Antibody variants against a bacterial HHA-family regulatory protein

The surface this antibody Fv covers on its target, a bacterial HHA-family regulatory protein, is made of helices and adjoining loops. It offers basic side chains, a polar stretch around a serine-rich loop, and exposed hydrophobic residues.

Target: MAKTKQEWLYQLRRCSSVNTLEKIIHKNRDSLSNSERESFNSAADHRLAELITGKLYDRIPKEIWKYVR

Starting antibody: VH: QVQLVQSGAEVKKPGASVKVSCKGSGYNFAYYTMHWVRQAPGQRLEWIGEILPYVGFTRYNQKFKGRVTLTVDISASTAYMELSSLRSEDTAVYYCARIGDDDPAILIWGQGTLVTVSS VL: DVVMTQSPLSLPVTPGEPASISCRSSQSLQDSSGYNYLNWYLQKPGQSPQLLIYGASNRASGVPDRFSGSGSGTDFTLKISRVEAEDVGVYYCMQMYETPRTFGQGTKVEIK

Modelled complex:
């Protein structure tokens, strides 16, 4: 059963630095199926936005996405 | 080893500004949020704000809005906190403190910088 | 702002005896996954704060197992099973759920 974006996000929220998040992304990049990658990448981008702004969001505001690239 | 080393104590008059520096070493400076926290004599710890160096995004405690500016110089691995329009109640020890790797918690603290504002 | 309230504010203890410190928040610190953004710090006399407990119940690296944290939502407790002389100082709870980050008043633990 593939994890949802939300399930990935809850795991990634234990990550508190960009350094740790990048390590997790690198570790998971090659081990995930194509369907799992889409959900994981979405969650990783969401978590990066949270780390950058220091705030938890249910949904990332449009104006915040400019910091994530 | 991860270290945060702050600039020395400052004595200021009311209305002046102070800029405290915090040099980080032993880690990738750009990737860890730096927090600033102060403690007036006999008082609780008080959060001033935070900055993530690699994008420069800041968040401030609204109590200090308009008077505090957080900046970084990534090439020098140094964070700065500038507080303007100083008042006697700004007398405190000012700390820089870095977020942890795997912990959603501030983990590494600088030694503190005493700023005294005397009228 | 999330208000953090500690009790007691002063806690004289006899060495070898247990100690317990309460921290209450004005709103829940628990996210939808059940994680609690509540941390405990010790500030020893003349020193910078040091992390003891994160996520309400997890000991930070190097922290002796006589320290334990519990609680969820709005009510949290730090326990020291057997207080030692080196444990004197001021204990703070801190929330990291939202900005501004806020601390409790502190609980001064001292040997009587």

All structures and binding changes here come from computer modelling, not measurement. Antibody residues carry H: or L: for the heavy or light chain, target residues have no prefix, and numbering is sequential along each chain. Each design is built on and compared with the reference, the best design so far.

1. What happens to binding with H:Thr33 to Asp and L:Tyr37 to Leu? It likely goes down sharply. In the reference, H:Thr33 only grazes Leu51, while L:Tyr37 hydrogen-bonds to Arg14 and rests against Leu56. Leucine cannot make that bond, and aspartate may put a charge beside a hydrophobic residue. The design has no reliable modelled pose, and neither replacement can be singled out.

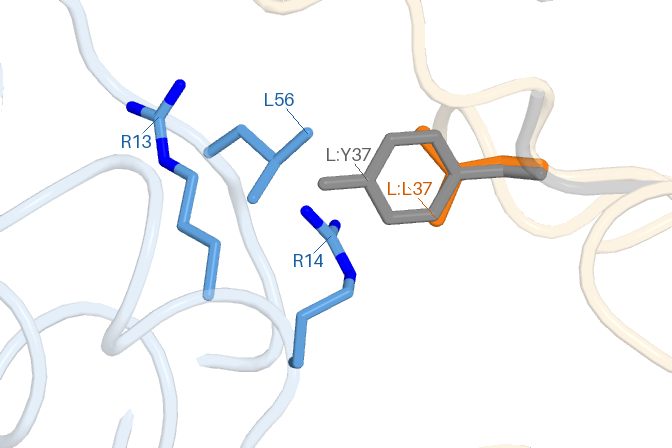
L:Tyr37 to Leu is overlaid on the earlier pose, with the old side chain gray, the new one orange, and target residues Arg13, Arg14 and Leu56 blue. In every panel, a dashed line is a polar contact in that particular model; the description keeps to bonds found in a majority of the models.

2. Should H:Phe57 to Val with L:Tyr35 to Gly be avoided? Yes, predicted binding drops steeply. H:Phe57 lies against Ile52, Thr53 and Tyr67, and L:Tyr35 against Arg14. Removing both rings plausibly strips packing from separate parts of the site, though the model cannot place this design with confidence.

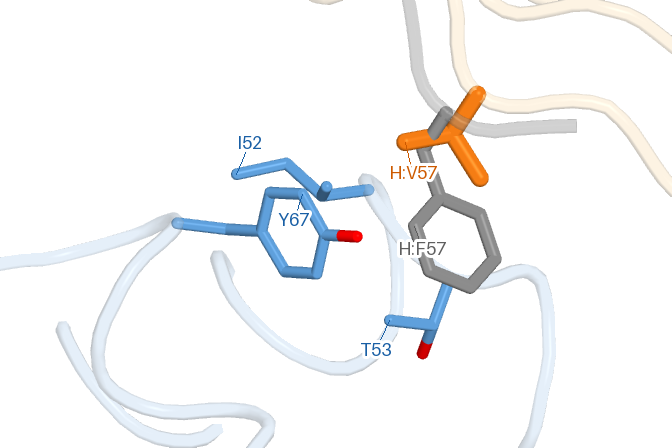
H:Phe57 to Val is shown with target residues Ile52, Thr53 and Tyr67.

3. Is the design with H:Glu50 to Tyr and L:Tyr37 to Lys predicted to be the better binder? No, it is predicted to be far worse. H:Glu50 just brushes Gly54, where tyrosine might be too bulky, and lysine would swap the hydrogen bond to Arg14 for a like charge. With no dependable pose, either explanation is conjecture.

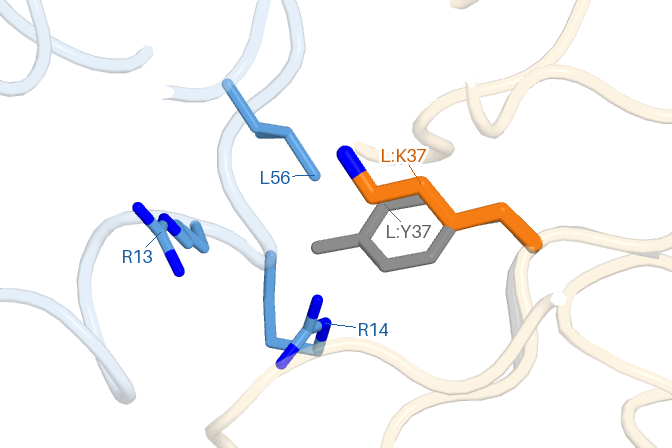
L:Tyr37 to Lys is overlaid on the earlier pose beside target residues Arg13, Arg14 and Leu56.

4. Does H:Phe57 to Val alone make binding tighter or looser than in the reference? Looser, the model predicts. The pose is uncertain, but valine is probably too short to span Ile52, Thr53 and Tyr67 as the ring does. The loss is milder than in design 2, suggesting that removing L:Tyr35 adds to the damage there.

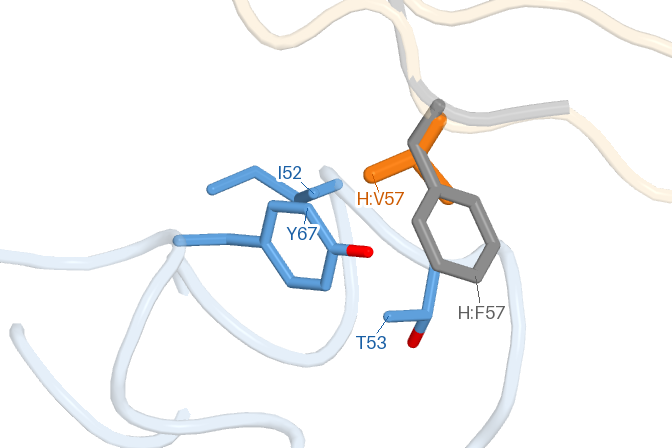
H:Phe57 to Val is overlaid on the earlier pose beside target residues Ile52, Thr53 and Tyr67.

5. Is L:Ser33 to Phe likely to strengthen binding? Yes, a large gain is predicted. Serine meets only Tyr10, whereas phenylalanine also reaches Leu9 and Arg13, probably burying more nonpolar surface along this helix. Elsewhere, H:Asp101 gains a hydrogen bond to Ser17 and L:Ser32 loses its bond to Tyr10. This design becomes the reference.

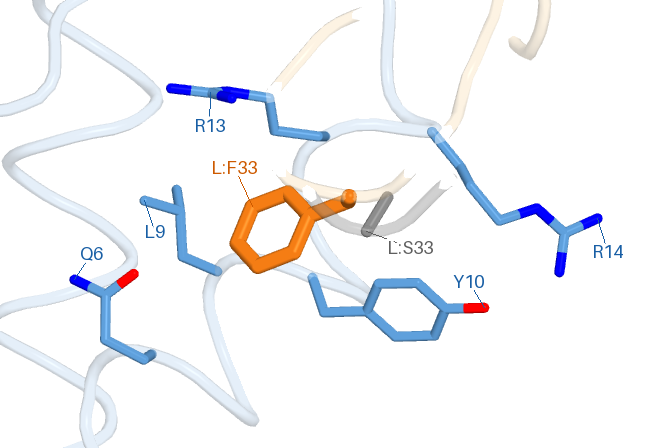
L:Ser33 to Phe is shown with target residues Gln6, Leu9, Tyr10, Arg13 and Arg14.

6. Is binding impaired by H:Tyr32 to Asn with H:Asp101 to Leu? Yes, severely, according to the prediction. H:Tyr32 covers Ser17 and Asn19 and hydrogen-bonds to the latter. H:Asp101 pairs its backbone with that of Ser16 and hydrogen-bonds to Ser17 and Thr20. No clear pose emerges, but losing both ring and carboxylate presumably loosens the hold on this polar stretch.

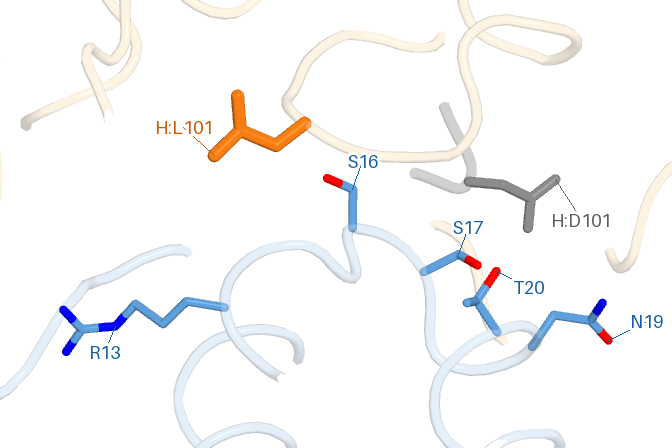
H:Asp101 to Leu is overlaid on the earlier pose beside target residues Ser16, Ser17, Asn19 and Thr20.

7. What happens to binding with H:Tyr32 to Ala and H:Phe57 to Tyr? It likely falls a long way. Alanine cannot reproduce the tyrosine's packing or its bond to Asn19, and an added hydroxyl at H:57 may fit poorly near Ile52 and Tyr67. The pose is unresolved, as is each replacement's share of the loss.

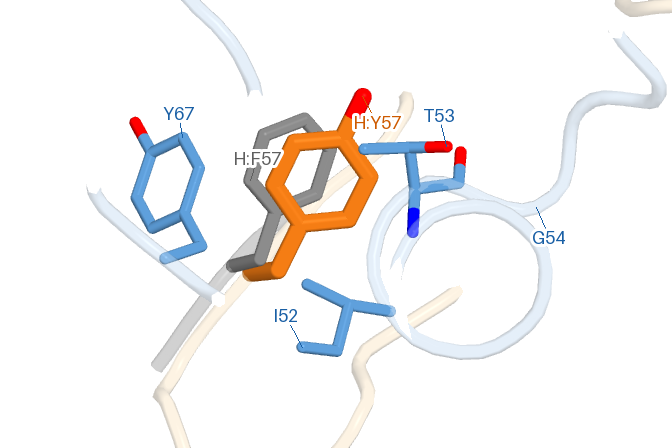
H:Phe57 to Tyr is overlaid on the earlier pose beside target residues Ile52, Thr53, Gly54 and Tyr67.

8. Should H:Arg59 to Ser with H:Asp103 to Glu be avoided? No, the pair boosts predicted binding. Serine keeps the hydrogen bond to the Thr53 backbone without holding a positive charge against Lys55, and H:Glu103 retains the backbone hydrogen bond with Ser16. Relief of repulsion is a plausible reason, although neither replacement is tested alone. Both are carried into the new reference.

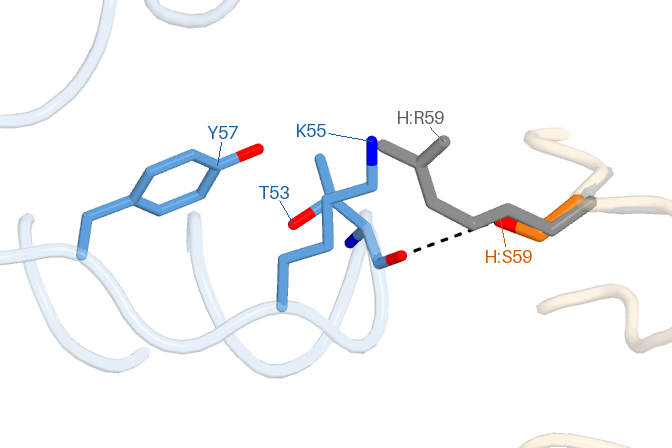
H:Arg59 to Ser is shown with target residues Thr53, Lys55 and Tyr57.

9. Is the L:Asp31 to Gly design predicted to be the better binder? No, it is predicted to be much worse. L:Asp31, paired with Arg14 at the start, forms a salt bridge with Arg13 in the reference. Glycine removes that charge and may make the loop floppier, though there is no trustworthy pose to inspect.

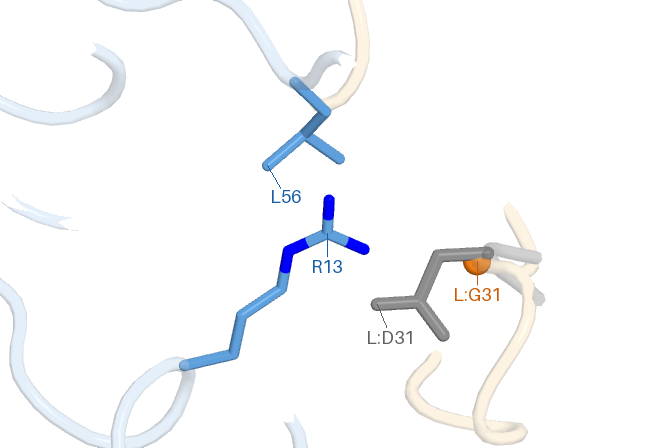
L:Asp31 to Gly is overlaid on the earlier pose beside target residues Arg13 and Leu56.

10. With H:Pro104 to Leu, does the antibody bind more tightly or more loosely? It is expected to bind far more loosely. Proline makes only glancing contact with Ser16, leucine finds no lasting partner, and the pose shifts. Direct contacts explain little here, but proline's rigidity may shape the heavy chain's third binding loop, CDR-H3.

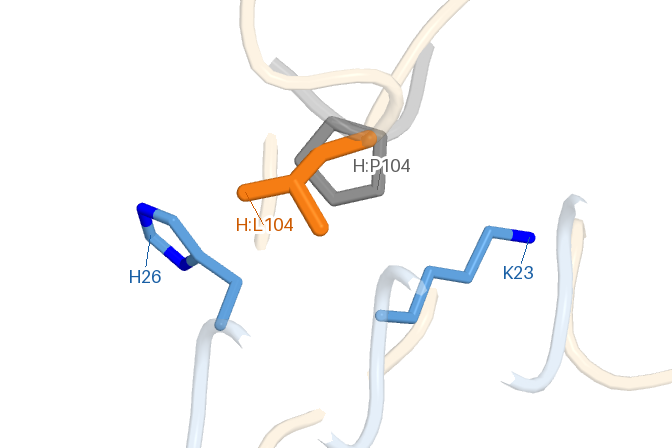
H:Pro104 to Leu is shown with the old binder overlaid on the new pose, beside target residues Lys23 and His26.

11. Is H:Tyr31 to Gly likely to strengthen binding? No, it probably weakens it greatly. Glycine keeps the backbone bond to Val18 and adds another to Asn19, but gives up the ring's packing against both. H:Asn28 gains a hydrogen bond to Asn19, while H:Asp101 loses its bond to Ser17. The new bonds apparently cannot make up for these losses.

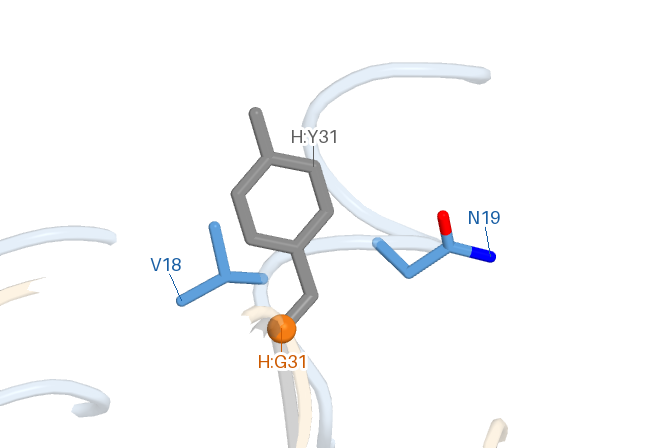
H:Tyr31 to Gly is shown with target residues Val18 and Asn19.

12. Is binding impaired by H:Val55 to Ser with L:Phe33 to Met? Yes, modelled binding is impaired. Serine still touches Ile52 but loses Tyr67, and methionine keeps Tyr10 but loses Leu9 and Arg13. The L:Asp31 salt bridge to Arg13 and the L:Tyr97 contact with Leu56 also disappear. Thinner packing at either replaced position could be responsible.

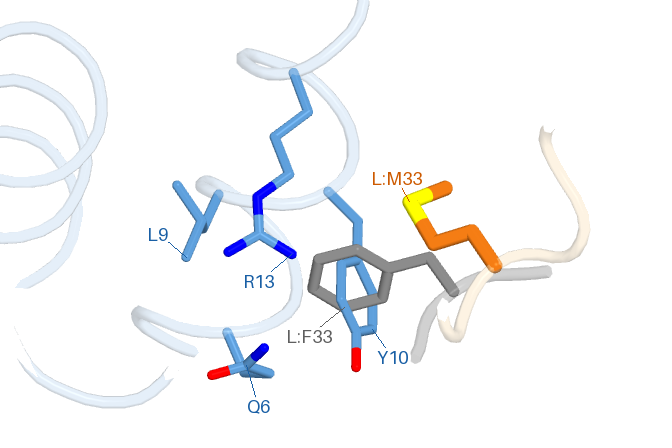
L:Phe33 to Met is shown with target residues Gln6, Leu9, Tyr10 and Arg13.

13. What happens to binding with L:Tyr37 to Asp? It likely drops a great deal. Tyrosine leans on Leu56, whereas aspartate makes no persistent target contact. L:Tyr97 also loses Leu56, although L:Asp31 now meets it. Despite the nearby arginines, this position seems to need a ring more than a negative charge, which is consistent with designs 1 and 3.

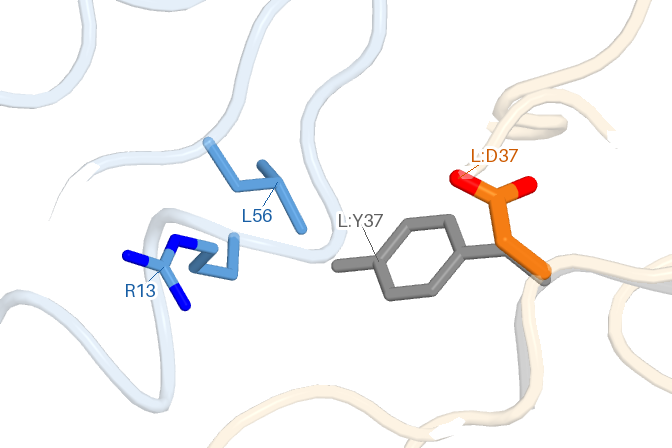
L:Tyr37 to Asp is shown with target residues Arg13 and Leu56.

14. Should H:Asp101 to Thr be avoided? Yes, computed binding falls heavily, and the model settles on no convincing pose. Threonine is polar, but its branched, neutral side chain probably cannot reproduce aspartate's hydrogen bonds to Ser17 and Thr20.

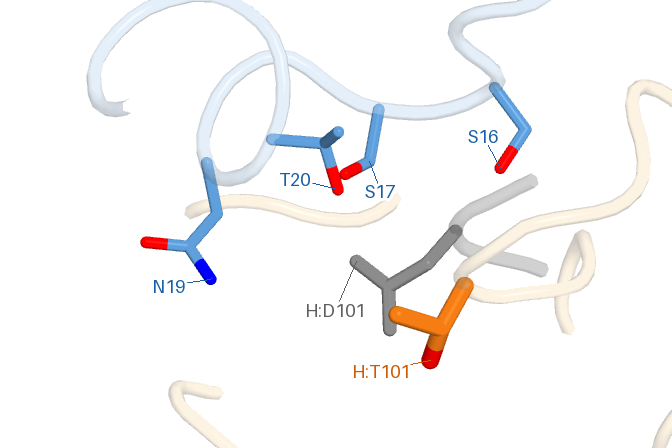
H:Asp101 to Thr is shown with target residues Ser16, Ser17, Asn19 and Thr20.

15. Is the H:Asp102 to Thr design predicted to be the better binder? Yes, it is predicted to be better. Both side chains merely skim Arg14, Ser16 and Thr20, so their own contacts do not explain the gain. Neighbouring H:Asp101 adds backbone hydrogen bonds with Ser17 and Thr20, suggesting a better-seated loop. This design becomes the reference.

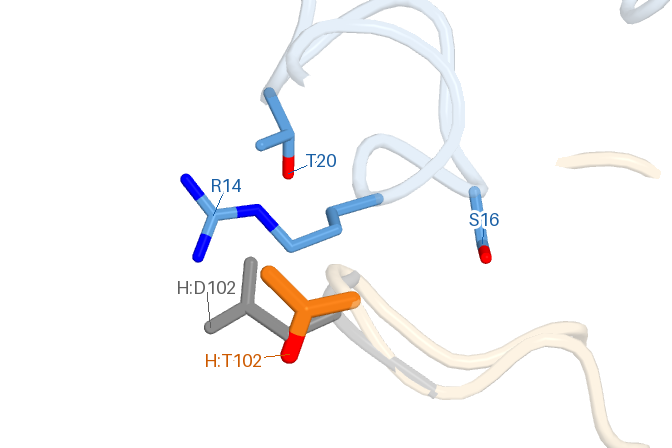
H:Asp102 to Thr is shown with target residues Arg14, Ser16 and Thr20.

16. Does H:Asp101 to Asn give tighter or looser binding than the reference? Much looser binding is predicted. Asparagine keeps backbone bonds with Ser16 and Thr20 but loses the bonds to Ser17 and the side-chain bond to Thr20. H:Ser59 also lets go of Thr53. Since asparagine nearly matches aspartate in shape, the carboxylate itself seems to matter, in line with designs 6 and 14.

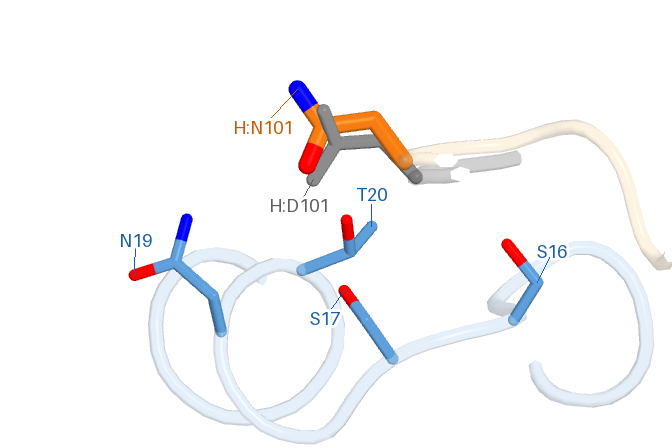
H:Asp101 to Asn is shown with target residues Ser16, Ser17, Asn19 and Thr20.

Design 15 is the best overall and is predicted to bind far better than the start, with a confidently modelled interface. It carries L:Ser33 to Phe, H:Arg59 to Ser, H:Asp102 to Thr and H:Asp103 to Glu.

Final antibody: VH: QVQLVQSGAEVKKPGASVKVSCKGSGYNFAYYTMHWVRQAPGQRLEWIGEILPYVGFTSYNQKFKGRVTLTVDISASTAYMELSSLRSEDTAVYYCARIGDTEPAILIWGQGTLVTVSS VL: DVVMTQSPLSLPVTPGEPASISCRSSQSLQDSFGYNYLNWYLQKPGQSPQLLIYGASNRASGVPDRFSGSGSGTDFTLKISRVEAEDVGVYYCMQMYETPRTFGQGTKVEIK

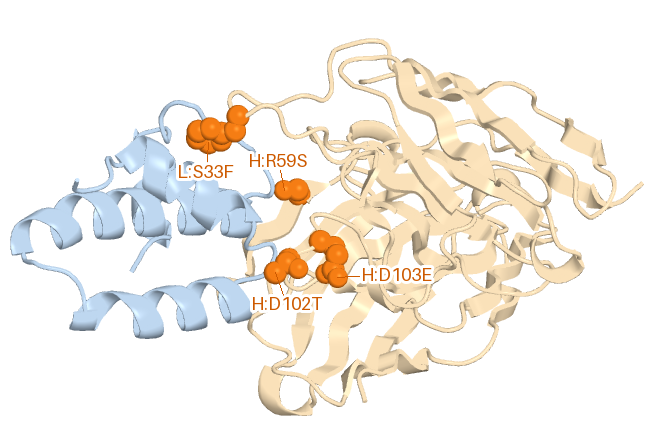
The whole final complex has the target in pale blue, the binder in pale orange, and side chains that differ from the start as orange spheres.

Against this target, the predictions favor precise hydrogen bonding flanked by aromatic packing. The polar stretch at Ser16, Ser17 and Thr20 is best met by aspartate at H:101, supported by threonine at H:102 and proline at H:104. Rings are favored at L:33 against Leu9, Tyr10 and Arg13, at H:31 against Val18 and Asn19, at H:57 against Ile52, Thr53 and Tyr67, and at L:37 against Leu56. Aspartate at L:31 complements the target's arginines.

Paired replacements give less direct support for serine at H:59 with glutamate at H:103, and for keeping H:Tyr32, H:Val55 and L:Tyr35. The predictions argue against trading interface rings for small or charged side chains, against neutralizing H:Asp101 or L:Asp31, and, more tentatively, against placing a positive charge beside Lys55.